# Designing a nanobody against a Chloroflexota nucleoside deaminase

Target, a nucleoside deaminase from Chloroflexota: MTVEHDRFMRLALDEARLAEREGNAPVGCVIVRDGQVIARGHNLVYTTFDVTAHGETVALRNAGKAVGTVEFPGATLYTTFEPCSMCLSAMILARIGTLVLGGKNRPGGGRYSVESFMELNGWKSRLTVVSGVLQEQGETIFND

Starting nanobody, numbered sequentially along its chain: EVQLVESGGGLVQAGGSLRLSCVASGITKPLYVMAWYRQPPGNERDWVATINVVQTKYADSVKGRFTVSRDNAKNTLYLQMNSLEPEDTATYYCWDIRRRIWGQGTLVTVSS

Predicted structure:
């Protein structure tokens, strides 16, 4: 784990805090390429009533608008909590190179882990996964 | 452990009013996004209303008759029901949308 991962995960945690204050799920996300943040996002599900407006998907939409493309090779996506299968699939479509995640689903709470879903789909060579970055902070803000 | 407990149900004549309460216990953060649902006898749960930090939305069948409010200092969600009709007879549930927790329900019976 690098000091650089901690830095960007702290920015994702800032986004998670904004989601919390808005009454949304406290999940935040930043997308980084070449050492630069190219987009940020956080969960907007309950203020927009959009079931797909997860922190990861919102950040990907924002990256598309900011960069003017639909694929982000070499980009790292930081998310404060283990992404669902929808968000993982969106990362694959967007050609994100690395996923860095903080908190993890509690036992019995999730049906598939990131690792299991990647294996089921044969995606392990398409996305590098780094876990455990500021894990306690990601879990604390997510859990009540 | 987080729990939601509804109260205020009972028997009321058509045209009457009731105020339901839903009290949350075991929480450390405010109630941000909450809903009321109701389950008529022999039917599925139907959405009644949702309140978040921005707005309140109501099902068409209750607009103008029901009002949702909350008191975050007391961790309490309210449903004021006016102009009650026999079709409003149901078990009423509060739902914490973010925490995905149902209350136990409170029965409202509206007689003609």
């Amino acid at each position: 784990m690098t000091v650089e991962h901690d830095r960007f995960m702290r920015l994702a945690l800032d986004e998670a805090r904004l989601a919390e204050r808005e009454g949304n799920a406290p999940v935040g996300c930043v997308i980084v390429r070449d050492g630069q943040v190219i987009a940020r996002g956080h969960n907007l599900v309950y203020t927009t009533f959009d079931v797909t407006a997860h922190g990861e998907t919102v950040a990907l939409r924002n990256a598309g608008k900011a960069v003017g493309t639909v694929e982000f090779p070499g980009a790292t996506l930081y998310t404060t909590f283990e992404p669902c299968s929808m968000c993982l699939s969106a990362m694959i479509l967007a050609r994100i190179g690395t996923l860095v995640l903080g908190g993890k689903n509690r036992p019995g709470g999730g049906r598939y882990s990131v690792e299991s879903f990647m294996e089921l789909n044969g995606w392990k060579s398409r996305l590098t996964v780094v876990s455990g970055v500021l894990q306690e902070q990601g879990e604390t803000i997510f859990n009540d | 452990e987080v729990q939601l407990v509804e109260s205020g149900g009972g028997l009321v004549q058509a045209g009457g009013s009731l105020r339901l309460s839903c009290v949350a216990s075991g929480i450390t953060k405010p109630l941000y996004v909450m809903a009321w649902y109701r389950q008529p006898p022999g039917n599925e749960r139907d959405w009644v209303a949702t309140i978040n930090v921005v707005q309140t939305k109501y099902a068409d069948s209750v607009k103008g008759r029901f009002t949702v409010s909350r008191d975050n200092a007391k961790n309490t969600l309210y449903l004021q029901m006016n102009s009650l009709e026999p079709e409003d007879t149901a078990t009423y549930y509060c739902w914490d949308i973010r925490r995905r927790i149902w209350g136990q329900g409170t029965l409202v019976t509206v007689s003609s």

Every structure and outcome here comes from computation rather than measurement.

## Around the target's Y46 and E22

Problem: The binder's V33, in CDR1, rests against target Y46. Does V33I leave predicted affinity intact?

Solution: Yes, predicted affinity holds. Isoleucine meets the same ring, and its extra carbon apparently adds little. The starting design remains the current lead.

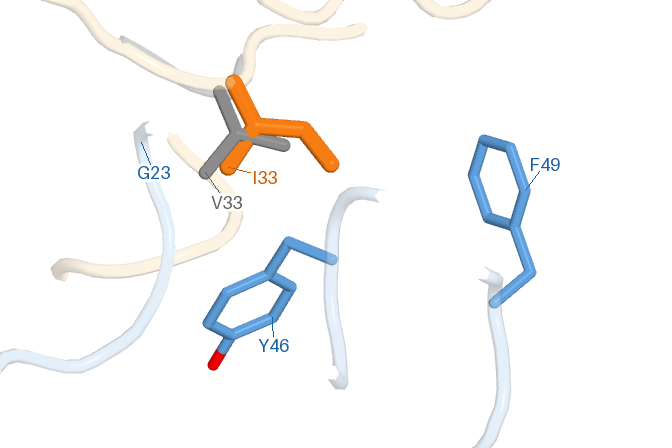
V33I beside target Y46 and F49, with the old side chain gray, the new one orange and the target's residues blue. These views use one predicted model apiece and draw its polar contacts as dashes; the text goes by what most predictions agree on, which may be fewer bonds.

Problem: Binder V53 (CDR2) touches target E22, and binder I97 (CDR3) touches Y46. If I introduce V53L and I97L, what happens to binding?

Solution: Predicted binding increases, and this variant becomes the current lead. L53 lies against target G23, while L97 keeps the Y46 contact and adds a backbone hydrogen bond to it. Binder K29 gains hydrogen bonds to target N143 and D144. The loops may sit better, though neither mutation can be credited alone.

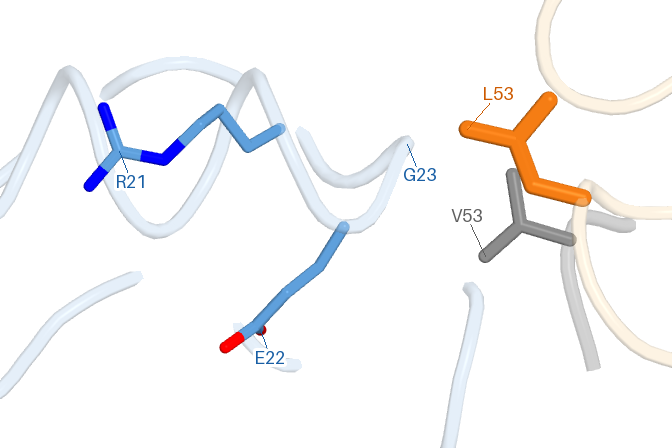
V53L near target E22 and G23.

Problem: Binder Y32 hydrogen-bonds to target E20 and touches G23, while binder R98 lies against P26 and Y46. Would swapping the current lead for the Y32F, R98K variant improve our hit?

Solution: No, it is a large predicted setback, with no reliable bound arrangement. Phenylalanine lacks the hydroxyl that can bond to E20, and lysine lacks arginine's flat tip. Either loss could matter.

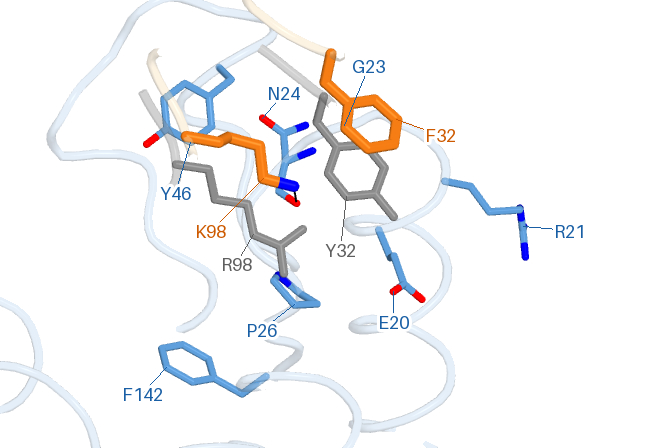
Y32F and R98K near target E20, G23, P26 and Y46.

## The target's E20 region and C-terminal tail

Problem: Binder K29 forms a salt bridge with target E20 and hydrogen bonds with I141, N143 and D144. Does K29R preserve predicted affinity?

Solution: Yes, predicted affinity is about the same, so the current lead stays. Arginine keeps the salt bridge and bonds to the backbone of I141 and D144, although binder T28 and L97 each lose a hydrogen bond. Retaining the charge seems sufficient in this setting.

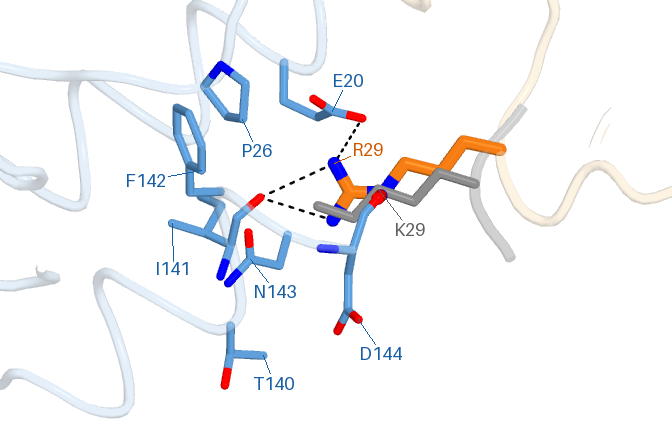
K29R among target E20, I141, N143 and D144.

Problem: Binder Y32 bonds to target E20, and both it and binder L53 touch G23. How does binding respond to Y32E with L53R?

Solution: Predicted binding falls sharply, and the complex cannot be modelled with confidence. Glutamate may repel E20, and arginine may be hard to accommodate by G23, but this step cannot separate the two.

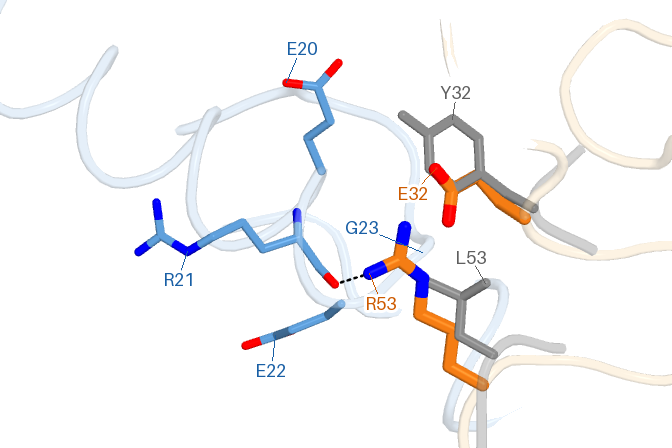
Y32E and L53R near target E20, E22 and G23.

Problem: Binder Y32 meets target E20 and G23, while Q55 in CDR2 only grazes target T47 and F49. Would Y32R with Q55M improve on the current lead?

Solution: No, the prediction is worse. R32 forms a salt bridge with E20 and still touches G23, M55 remains peripheral, and binder R98 gains contact with target A25. A complementary charge may not make up for the lost ring, though Q55M could contribute.

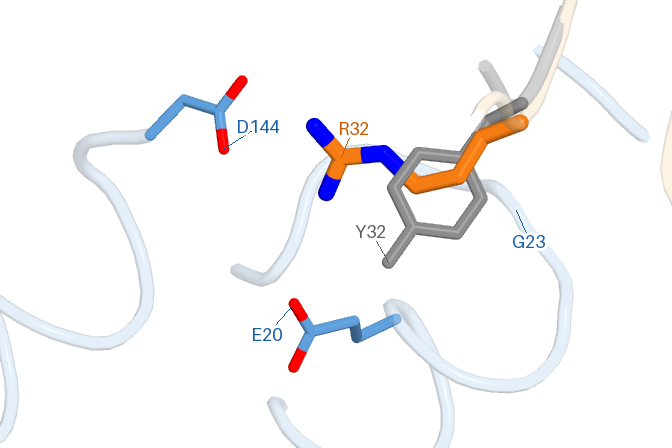
Y32R near target E20, G23 and D144.

Problem: Binder Y32 contacts target E20 and G23, and binder L97 touches Y46 and bonds to it through its own backbone. Does predicted affinity survive Y32P with L97G?

Solution: No, predicted affinity drops steeply, and no dependable binding mode emerges. Proline restricts the backbone and glycine loosens it, so both loops may change shape as well as lose contacts.

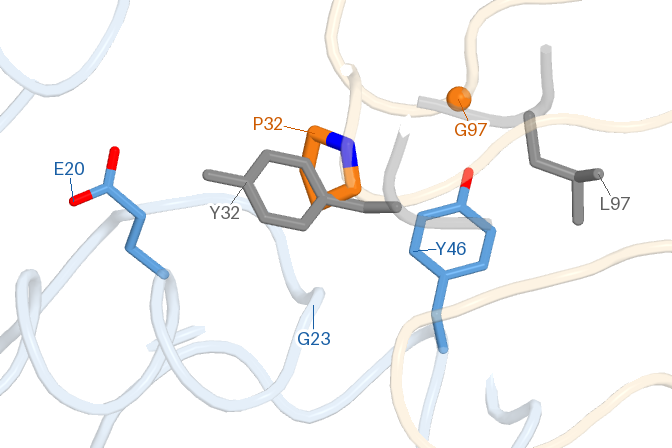
Y32P and L97G near target E20, G23 and Y46.

## The target's Y46, T47 and F49 patch

Problem: Binder V33 sits against target Y46. What happens to binding with V33W?

Solution: Predicted binding decreases greatly, leaving the binder's placement uncertain. Since valine and isoleucine both fit, tryptophan is probably too bulky for the space beside Y46.

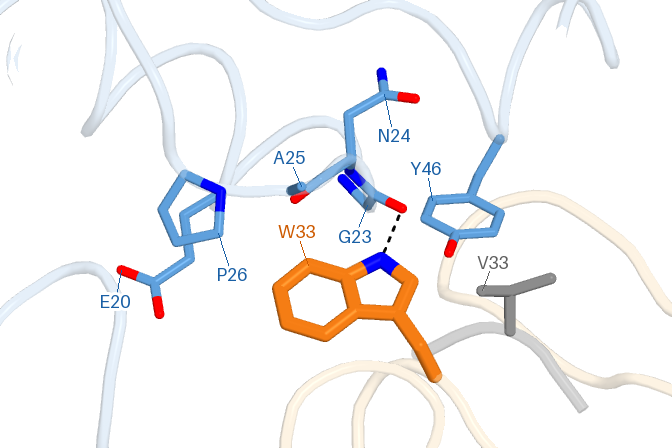
V33W near target G23, N24, P26 and Y46.

Problem: Binder V33 touches target Y46, and R99 in CDR3 forms a salt bridge with target D144. Is the V33M, R99K variant an improvement?

Solution: No, it is predicted to be far worse, with no trustworthy model of the complex. Methionine may fit less well than a compact, branched residue, or lysine may pair less well with D144.

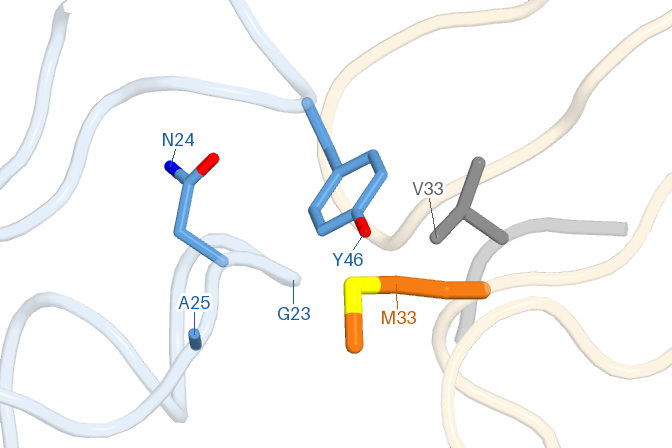
V33M near target G23, N24, A25 and Y46.

Problem: Binder V33 and R98 both lie against target Y46, and R98 also touches P26. Does V33I with R98H leave predicted affinity intact?

Solution: Predicted affinity actually rises substantially, making this the current lead. I33 keeps its Y46 contact, while H98 touches A25 and Y46 and hydrogen-bonds to the latter. Binder K29 settles against target I141 and N143, though its bond to N143 and L97's to Y46 disappear. V33I alone changed little in the starting design, which suggests that histidine's compact, polar ring suits Y46, but the mutations may work together.

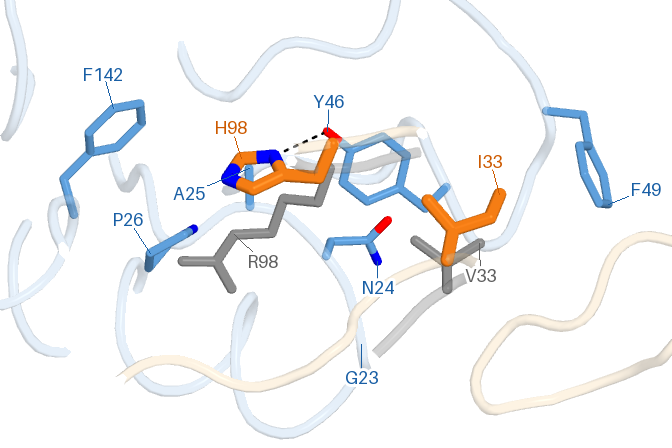
V33I and R98H near target A25, P26, Y46 and F49.

Problem: In the current lead's CDR2, V54 touches target T47 and Q55 touches F49. If I introduce V54S and Q55Y, what happens to binding?

Solution: Predicted binding weakens severely, and the binder finds no convincing position. Serine gives up nonpolar surface at T47, and tyrosine may crowd F49. Either could be responsible.

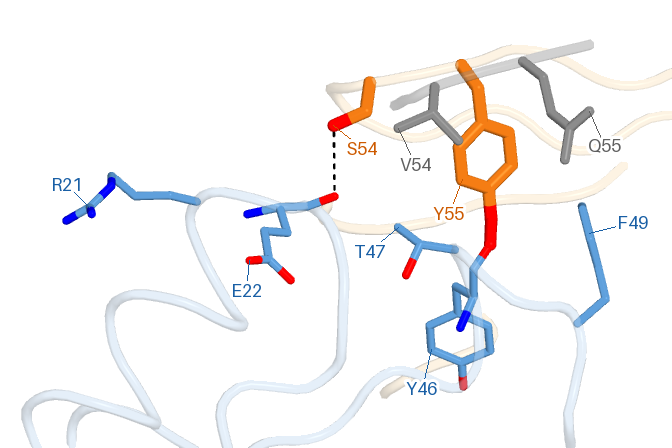
V54S and Q55Y near target Y46, T47 and F49.

## The target's tail and the stretch from E20 to P26

Problem: Binder K29 links target E20 to I141, N143 and D144, while binder L97 now makes no steady contact. Would K29R with L97I improve our hit?

Solution: No, it is a major predicted setback. R29 keeps the salt bridge, but its hydrogen bond moves from the backbone of I141 to that of T140. I97 touches Y46. Binder T28 loses its bond to D144, P30 leaves E20, and Y32 leaves N24. Both residues were tolerated earlier, so the cost may depend on their combination or on the new neighbors at 33 and 98.

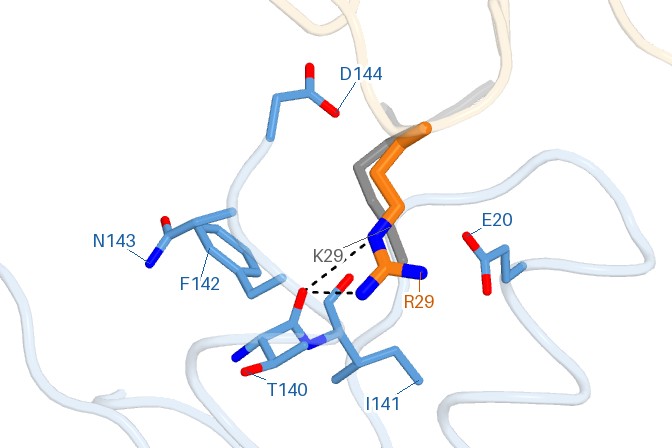
K29R near target E20, T140, I141 and D144.

Problem: Binder T28 touches target D144 and bonds to it through its own backbone. Binder Y32 bonds to E20 and spans G23, N24, P26 and Y46. Does predicted affinity withstand T28R with Y32A?

Solution: No, predicted affinity drops heavily. R28 keeps threonine's contacts, but A32 reaches only G23. Binder K29 and P30 also lose contacts, and binder R100 comes near the like-charged target R111. Losing the ring is the likeliest cause, though it is not tested alone.

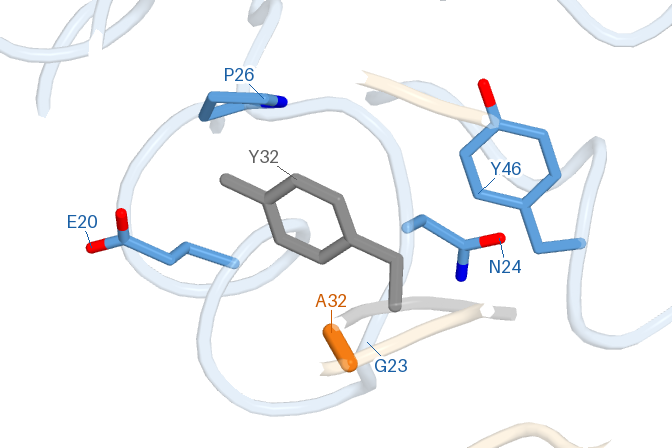
Y32A near target E20, G23, N24, P26 and Y46.

Problem: Binder K29 pairs with target E20 and holds the tail, while binder Y32 bonds to E20 and reaches across to Y46. What do K29M and Y32K do to binding?

Solution: Predicted binding declines sharply, with no credible docked structure. Methionine cannot form the salt bridge, and lysine at 32 probably cannot replace a broad ring, so either change could explain it.

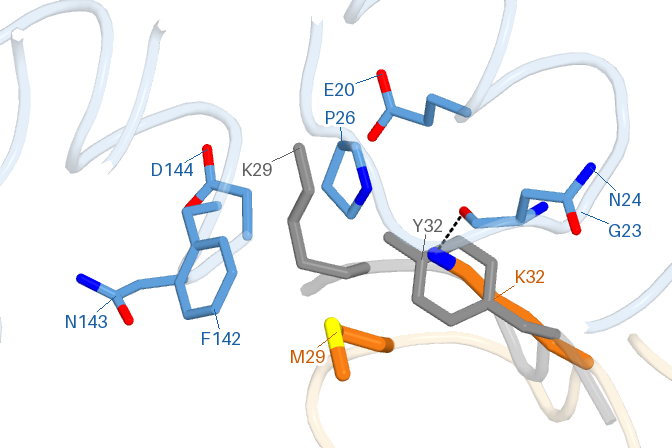
K29M and Y32K near target E20, G23, N143 and D144.

Problem: Binder L53 lies against target E22 and G23. Would swapping the current lead for the L53A variant help?

Solution: Yes, it is a predicted improvement and becomes the current lead. A53 only brushes E22, G23 and T47. Binder N52 now rests against Y46, while K29 loses some contact with I141. The smaller side chain may let CDR2 settle closer to Y46.

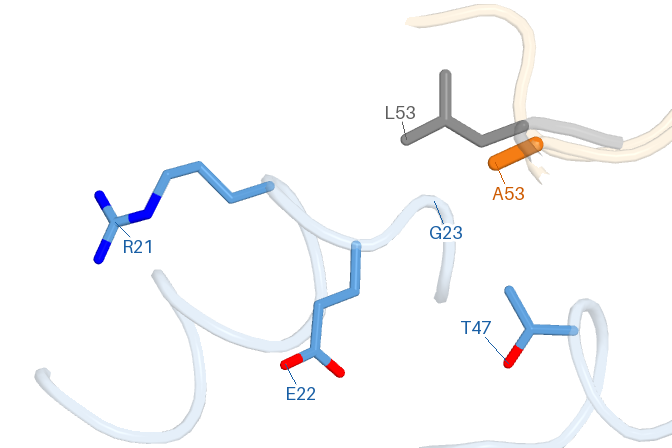
L53A near target E22, G23 and T47.

## What the predictions favor

The best design carries V33I, V53A, I97L and R98H. It is predicted to bind far better than the start, with a confidently modelled interface.

Final sequence: EVQLVESGGGLVQAGGSLRLSCVASGITKPLYIMAWYRQPPGNERDWVATINAVQTKYADSVKGRFTVSRDNAKNTLYLQMNSLEPEDTATYYCWDLHRRIWGQGTLVTVSS

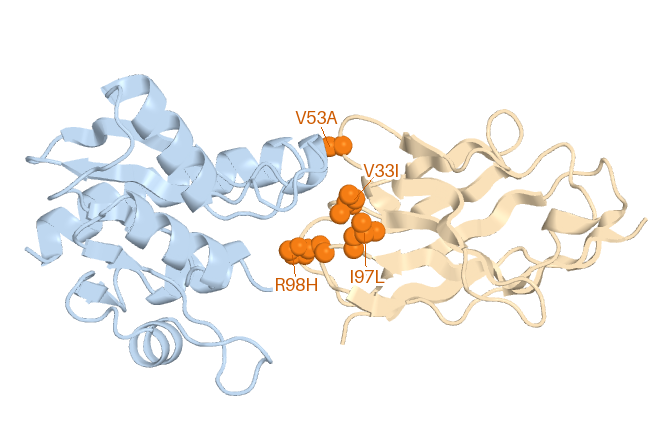
The whole final complex, with the target pale blue, the binder pale orange and side chains that differ from the start as orange spheres.

Around the target's acidic E20 and D144, the predictions favor positive charge from binder K29 and R99, backbone hydrogen bonding from T28, and tyrosine at 32 to bond to E20 and cover the neighboring loop. Against target Y46, they favor a compact, branched residue at binder position 33 together with histidine at 98. Binder T50, N52, V54, Q55 and K57 cover the T47 and F49 patch, and position 53 does best with a small side chain. Leucine stays at 97, despite making no steady contact.

The predictions argue against tryptophan at 33. They also discourage replacing Y32, removing the charge at 29 or altering V54 and Q55 together, although that evidence comes from paired mutations.